The binder covers a stretch of helices and loops at the C-terminal end of a DUF2267 domain-containing protein from Halobacteria, a surface where acidic side chains lie among small hydrophobic patches.

The target sequence is: MTMLVDAVRRHAEYESDEEARDAVEAVLAALDRRIAKGEVQDLVEALPQKWEVPDREEVPEEATPLDQDEFVEYVAERAGVDRERAYDYVESVFGGMADVAPEEFDRAATQFSPDYERLLVDVDIEVSLE

The starting design is a helical minibinder of 72 residues: PSIIEILLDILQGFVDYFGRIAKRYGSEEALRKYKYIERMRRVHKKRAEEGDDPEQIENQLLEIIEWAREQQ

A model of the two together, with the target as the first chain:
């Protein structure tokens, strides 16, 4: 069983497990805003350790249709990092979730618009096709 | 064939197209699109088999198809 923090750290450089956990929490908050809450709950329950979706009394019940840039900006604001670092957070947390909970992440991924495609897949063309 | 099956077949065409471009030209962009579309086709096919809302699946597949056309 691979812990989510270990998987996330495989997809990006983090200074500590604590930073990686902060990244996961920020991305979970953004997911709770962007996709159906039931899908977020199913994803969280499939993770190998206990995670809680950040509780916000003002979070709308209906998903907010953030585009990719708005999603990353929200993560930047929640995590207190610049936009470039927030992109790394999103990409690595998505990669980690796909590694440890692939079926549940696949279902969550159906709720994103196609402009998210770069965040949803990891590519190394030299390894994959040659 | 159902509407969903038709849309999945159209997506398979885009999978084949971007796969060829990625392979022939070593394009990371085309490989990413190949992987994304292949994944979405597989996931939505499973959703349809599990009895998820067919109208939602159809709309989501159409959105991917429109996007894929713009990417060519």
């Amino acid at each position: 069983m691979t812990m989510l923090v270990d998987a996330v750290r495989r997809h990006a450089e983090y200074e500590s497990d604590e930073e990686a956990r902060d990244a996961v929490e920020a991305v979970l908050a953004a997911l709770d805003r962007r996709i159906a809450k039931g899908e977020v709950q199913d994803l969280v329950e499939a993770l190998p350790q206990k995670w809680e979706v950040p509780d916000r009394e003002e979070v709308p019940e209906e998903a907010t249709p953030l585009d990719q840039d708005e999603f990353v900006e929200y993560v930047a604001e929640r995590a207190g990092v610049d936009r470039e670092r927030a992109y790394d957070y999103v990409e690595s947390v998505f990669g980690g979730m796909a590694d440890v909970a692939p079926e549940e992440f696949d279902r969550a991924a159906t709720q994103f618009s196609p402009d998210y495609e770069r965040l949803l897949v990891d590519v190394d063309i030299e390894v994959s096709l040659e | 064939p159902s509407i969903i099956e038709i849309l999945l077949d159209i997506l398979q065409g885009f999978v084949d197209y971007f796969g060829r471009i990625a392979k022939r030209y070593g394009s990371e962009e085309a490989l990413r699109k190949y992987k994304y579309i292949e994944r979405m086709r597989r996931v939505h096919k499973k959703r349809a088999e599990e009895g998820d809302d067919p109208e939602q699946i159809e709309n989501q597949l159409l959105e991917i198809i429109e996007w894929a056309r713009e990417q060519q």

All structures and outcomes here come from computational prediction and assessment of the interface, not from measurement. The starting design serves as the first lead.

## Mutant 1: L31Y+I64A

Binder L31, in helix 2, rests against target V123, I125 and S128, while I64, in helix 3, grazes target P114. The L31Y+I64A mutant shows reduced predicted binding. Y31 retains only I125, and A64 makes no stable contact. The ring may fit poorly, or alanine may loosen the binder's own packing.

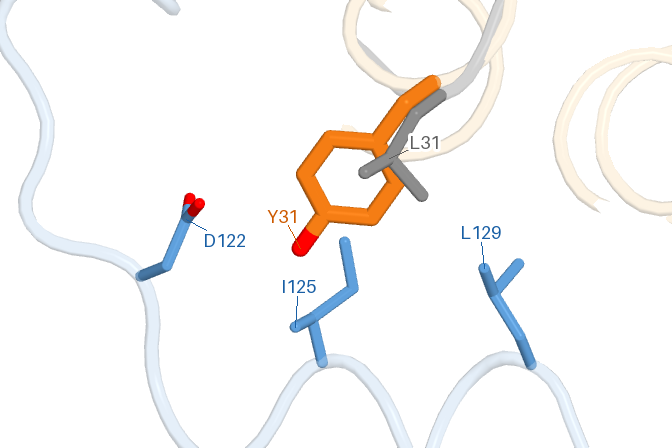
L31Y near target D122, I125 and L129, with the old binder overlaid on the new pose (old side chain gray, new orange, target blue). These views use one predicted model apiece and draw its polar contacts as dashes; only those that persist from model to model count as bonds in the text.

## Mutant 2: Y36M+I64G

Binder Y36, in helix 2, lies across target P114, E117 and L120; I64 skims P114. Relative to the current lead, Y36M+I64G greatly weakens the predicted association. No reliable pose emerges, so contacts offer no explanation, though losing a ring and putting glycine in a helix could both be costly.

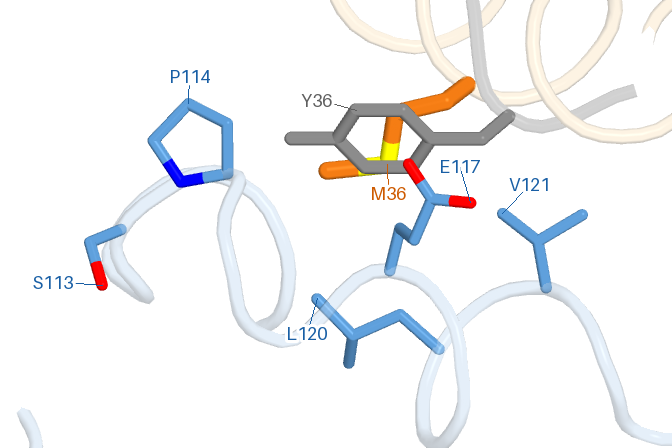
Y36M among target P114, E117 and L120.

## Mutant 3: R32M+R39Y

Both mutations replace helix 2 arginines. Binder R32 pairs with target E117 but sits near the like-charged R118, while R39 pairs with target D106 and contacts F105 and the L120 backbone. Under R32M+R39Y, predicted affinity rises, and both mutations are carried forward.

Y39 hydrogen-bonds to D106 and rests on target A109 and I125, while M32 lies against E117, R118 and V121. Tyrosine plausibly suits this mixed patch by offering a hydroxyl to the acid and a ring to the nonpolar groups, although neither mutation is tested alone.

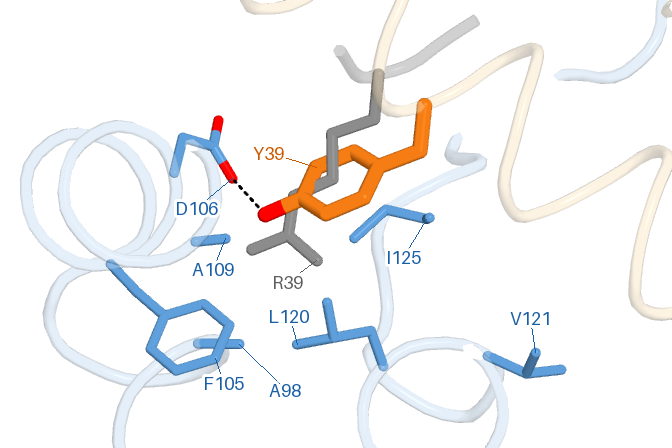
R39Y among target D106, A109 and I125.

## Mutant 4: E63D+I64S

In helix 3, binder E63 leans on target P114, which I64 only brushes. The prediction for E63D+I64S is a large fall in affinity. The shorter D63 scarcely reaches the proline, and S64 has no lasting contact. Every replacement of I64 so far accompanies a loss, suggesting that it supports the binder's fold.

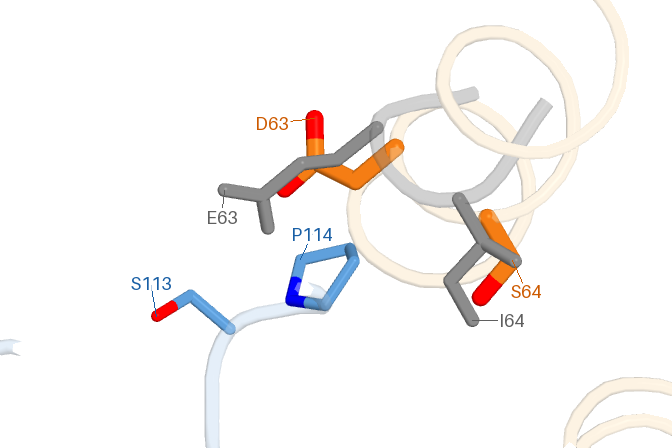
E63D+I64S beside target S113 and P114.

## Mutant 5: R42K+D52R

Binder R42, in helix 2, grazes target D106, and the loop residue D52 forms a salt bridge with target R107. With R42K+D52R, predicted binding holds about steady, and the current lead stays. Neither new residue keeps a contact, and binder E50 also loses R107. These bridges may matter little, or new contacts with target L129 may compensate.

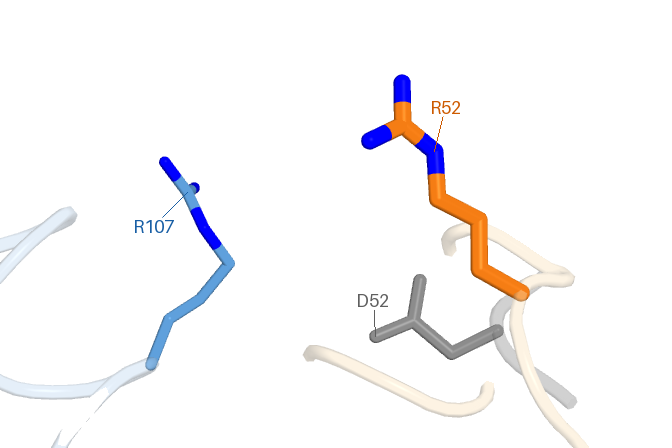
D52R near target R107.

## Mutant 6: Y36G+Y39L

Binder Y36 covers target P114 and E117, and Y39 engages D106, A109 and I125. When Y36G+Y39L is introduced into the current lead, modelled binding is much weakened. The binder cannot be placed reliably, perhaps because both aromatic anchors are gone.

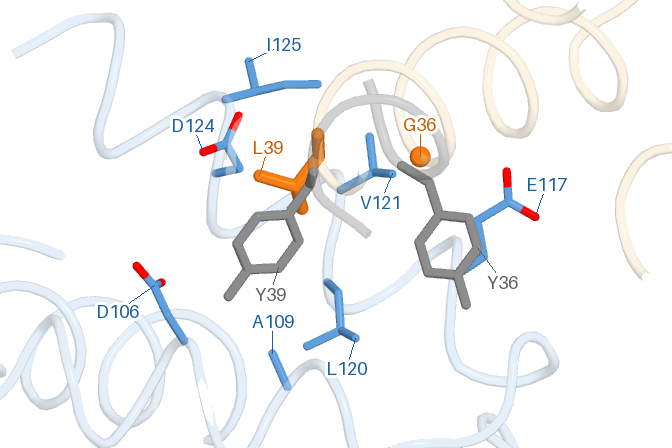
Y36G+Y39L near target D106, A109, E117 and L120.

## Mutant 7: Y36K+Y39W

The same tyrosines, on the target's P114 and D106 patches, become lysine and tryptophan. The Y36K+Y39W mutant shows sharply reduced predicted binding. Again there is no dependable pose to interpret. Lysine lacks a flat packing face, and tryptophan may be too bulky.

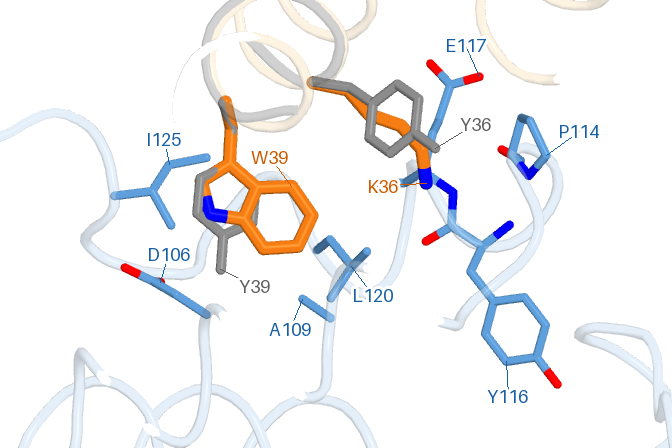
Y36K+Y39W overlaid on the earlier pose, near target D106, P114 and E117.

## Mutant 8: I3L+K33H

Binder I3, in helix 1, has no stable target contact, while K33, in helix 2, forms a salt bridge with target E117. Relative to the current lead, I3L+K33H strengthens the predicted association, and both mutations are kept.

H33 lies against E117 and hydrogen-bonds to it through both side chain and backbone, and binder Y34 gains target L129. L3 still makes no contact, so histidine's closer fit is the likelier cause, though an effect of leucine on the fold is not excluded.

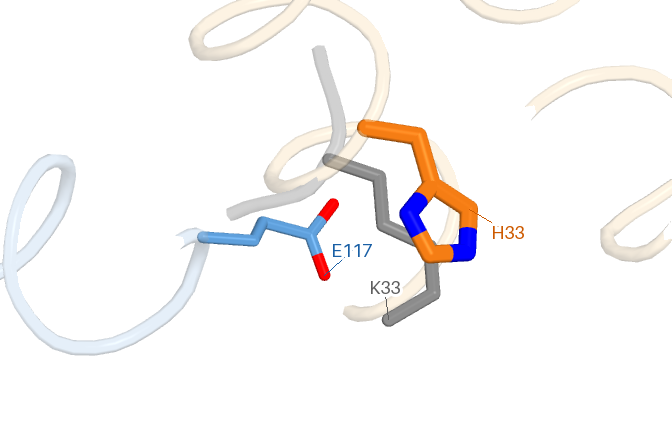
K33H beside target E117.

## Mutant 9: A22I+E63N

Binder A22, in helix 1, just reaches target L129, and E63 rests on P114. Under A22I+E63N, predicted affinity hardly moves, and neither mutation is kept. I22 now meets L129, but N63 largely leaves P114 and binder H33 loses part of its hold on E117. Gains and losses may cancel.

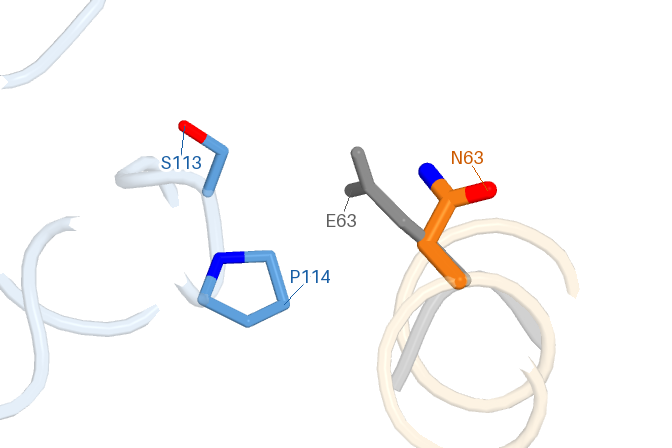
E63N beside target S113 and P114.

## Mutant 10: H33Y+V43I

Binder H33 hydrogen-bonds to target E117, and V43, further along helix 2, sits on D106 and T110. For H33Y+V43I, the computed affinity is down. I43 adds target A109, while Y33 touches E117 without either hydrogen bond. The lost bonds may outweigh the extra packing.

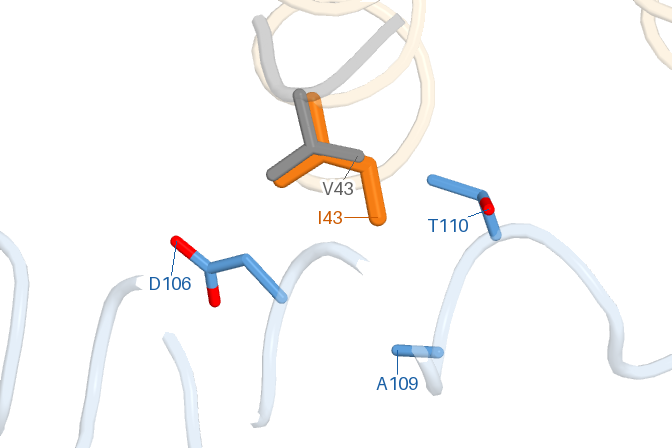
V43I among target D106, A109 and T110.

## Mutant 11: Y34Q+Y39L

Binder Y34 lies along target V127, S128 and L129, bonding to the S128 backbone, while Y39 bonds to D106. With Y34Q+Y39L, predicted binding deteriorates. Q34 loses the target's tail, and L39 shifts to target L120 and D124. Each tyrosine combines ring packing with a hydrogen bond, which its replacement apparently cannot reproduce.

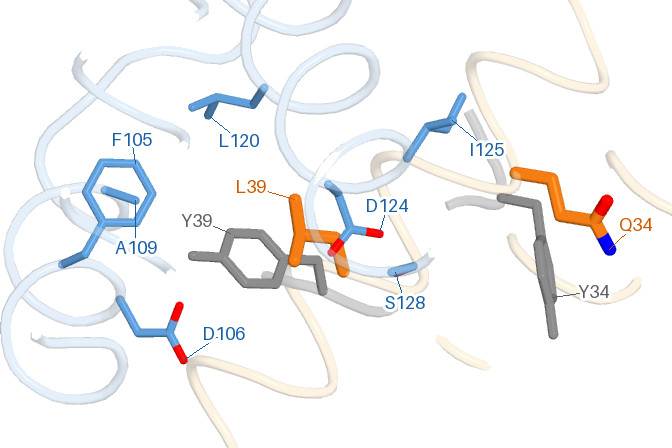
Y34Q+Y39L near target D106, L120, D124 and S128.

## Mutant 12: L31I+Y39Q

Binder L31 now touches target L129, and Y39 spans D106, A109 and I125. When L31I+Y39Q is introduced, modelled binding is weakened. I31 only skims target V127, and Q39 keeps the D106 hydrogen bond without the packing, suggesting that this bond alone may not suffice.

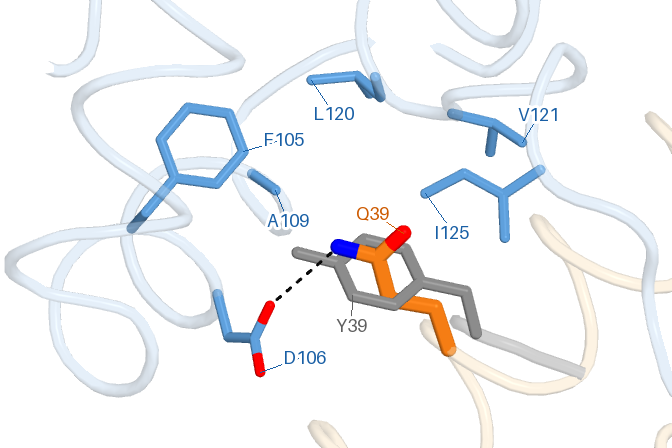
Y39Q among target D106, A109 and I125.

## Mutant 13: E38H+R47F

In helix 2, binder E38 touches target V127, and R47 rests on T110 near the like-charged R107. The E38H+R47F mutant shows greatly reduced predicted binding. H38 keeps V127, and F47 contacts D106, R107 and T110. Binder E50 approaches target E103, a possible repulsion, but the contacts do not explain so large a loss.

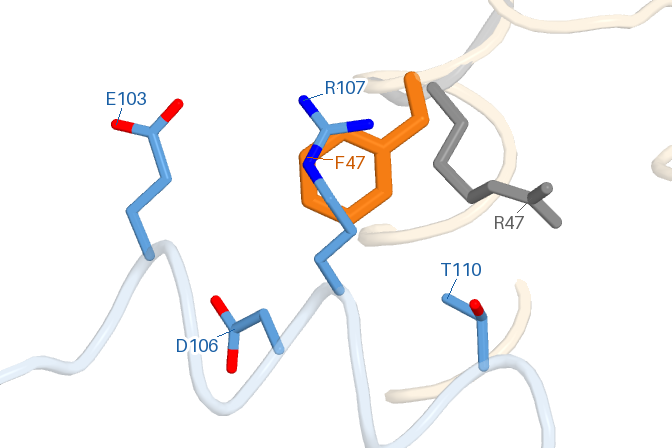
R47F among target E103, D106, R107 and T110.

## Mutant 14: K23R+M32R

Binder K23, in helix 1, touches target L129, and M32 lies against E117, R118 and V121. Relative to the current lead, K23R+M32R leaves the predicted association essentially unaltered and is not kept. R23 retains L129, while R32 regains both the E117 bridge and its proximity to R118, which may offset each other. This hints that Y39 drives the gain in mutant 3.

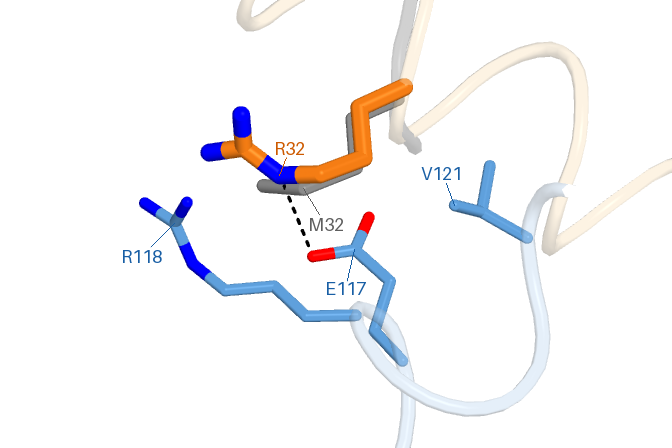
M32R among target E117, R118 and V121.

## Mutant 15: K35W+E63Y

Binder K35, in helix 2, contacts target V121 and V127, and E63 meets P114. Under K35W+E63Y, predicted affinity falls. Yet W35 adds target L120 and I125, with a bond to the I125 backbone, and Y63 adds S113. These broader contacts leave the decline unexplained.

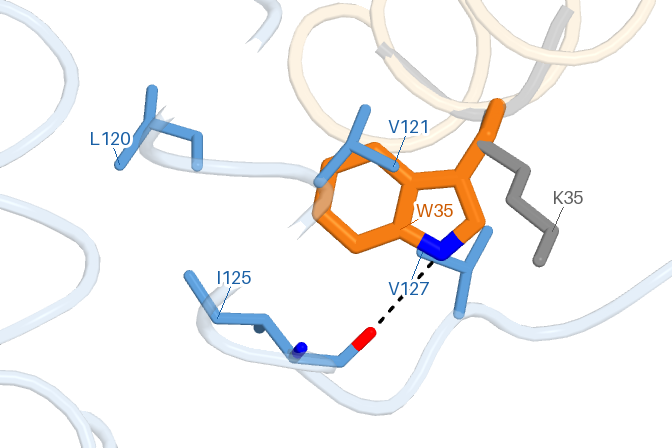
K35W among target L120, V121, I125 and V127.

## Mutant 16: Y36F+Y39V

Binder Y36 covers target P114, E117 and L120, and Y39 holds D106, A109 and I125. For Y36F+Y39V, the computed affinity drops steeply. F36 loses only L120, whereas V39 gives up all of tyrosine's partners and merely brushes V127. Valine is probably the greater liability, though the two effects are not separated.

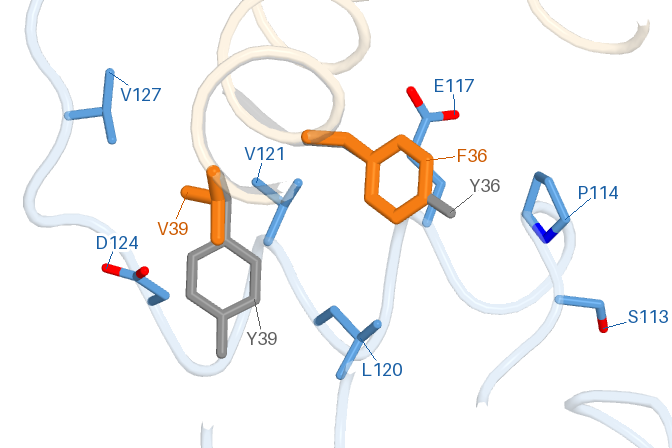
Y36F+Y39V near target P114, E117, L120 and V127.

## The final design and the target's preferences

The best design is mutant 8, which carries I3L+R32M+K33H+R39Y. Its interface is confidently modelled, and it is predicted to bind far better than the starting design.

Its sequence is: PSLIEILLDILQGFVDYFGRIAKRYGSEEALMHYKYIEYMRRVHKKRAEEGDDPEQIENQLLEIIEWAREQQ

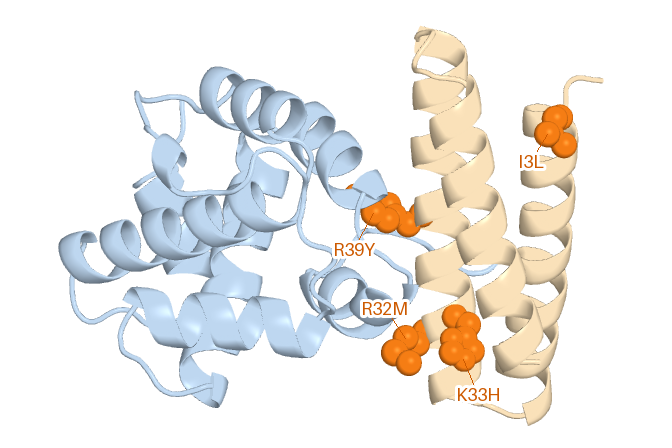
The final complex, with the target pale blue, the binder pale orange and the mutated side chains as orange spheres.

The predictions favor an interface carried by binder helix 2, with side chains that combine packing and hydrogen bonding. They favor tyrosine at 39 for target D106, A109 and I125, histidine at 33 for E117, tyrosine at 36 over P114 and L120, and tyrosine at 34 along the target's tail. Binder position 32 accepts methionine or arginine, and the salt bridges to target R107 appear dispensable.

Because the mutations come in pairs, these preferences remain inferences. The predictions argue against replacing the three tyrosines, shrinking binder I64, or adding aromatic bulk at 31, 35, 47 or 63 simply to touch more of the target.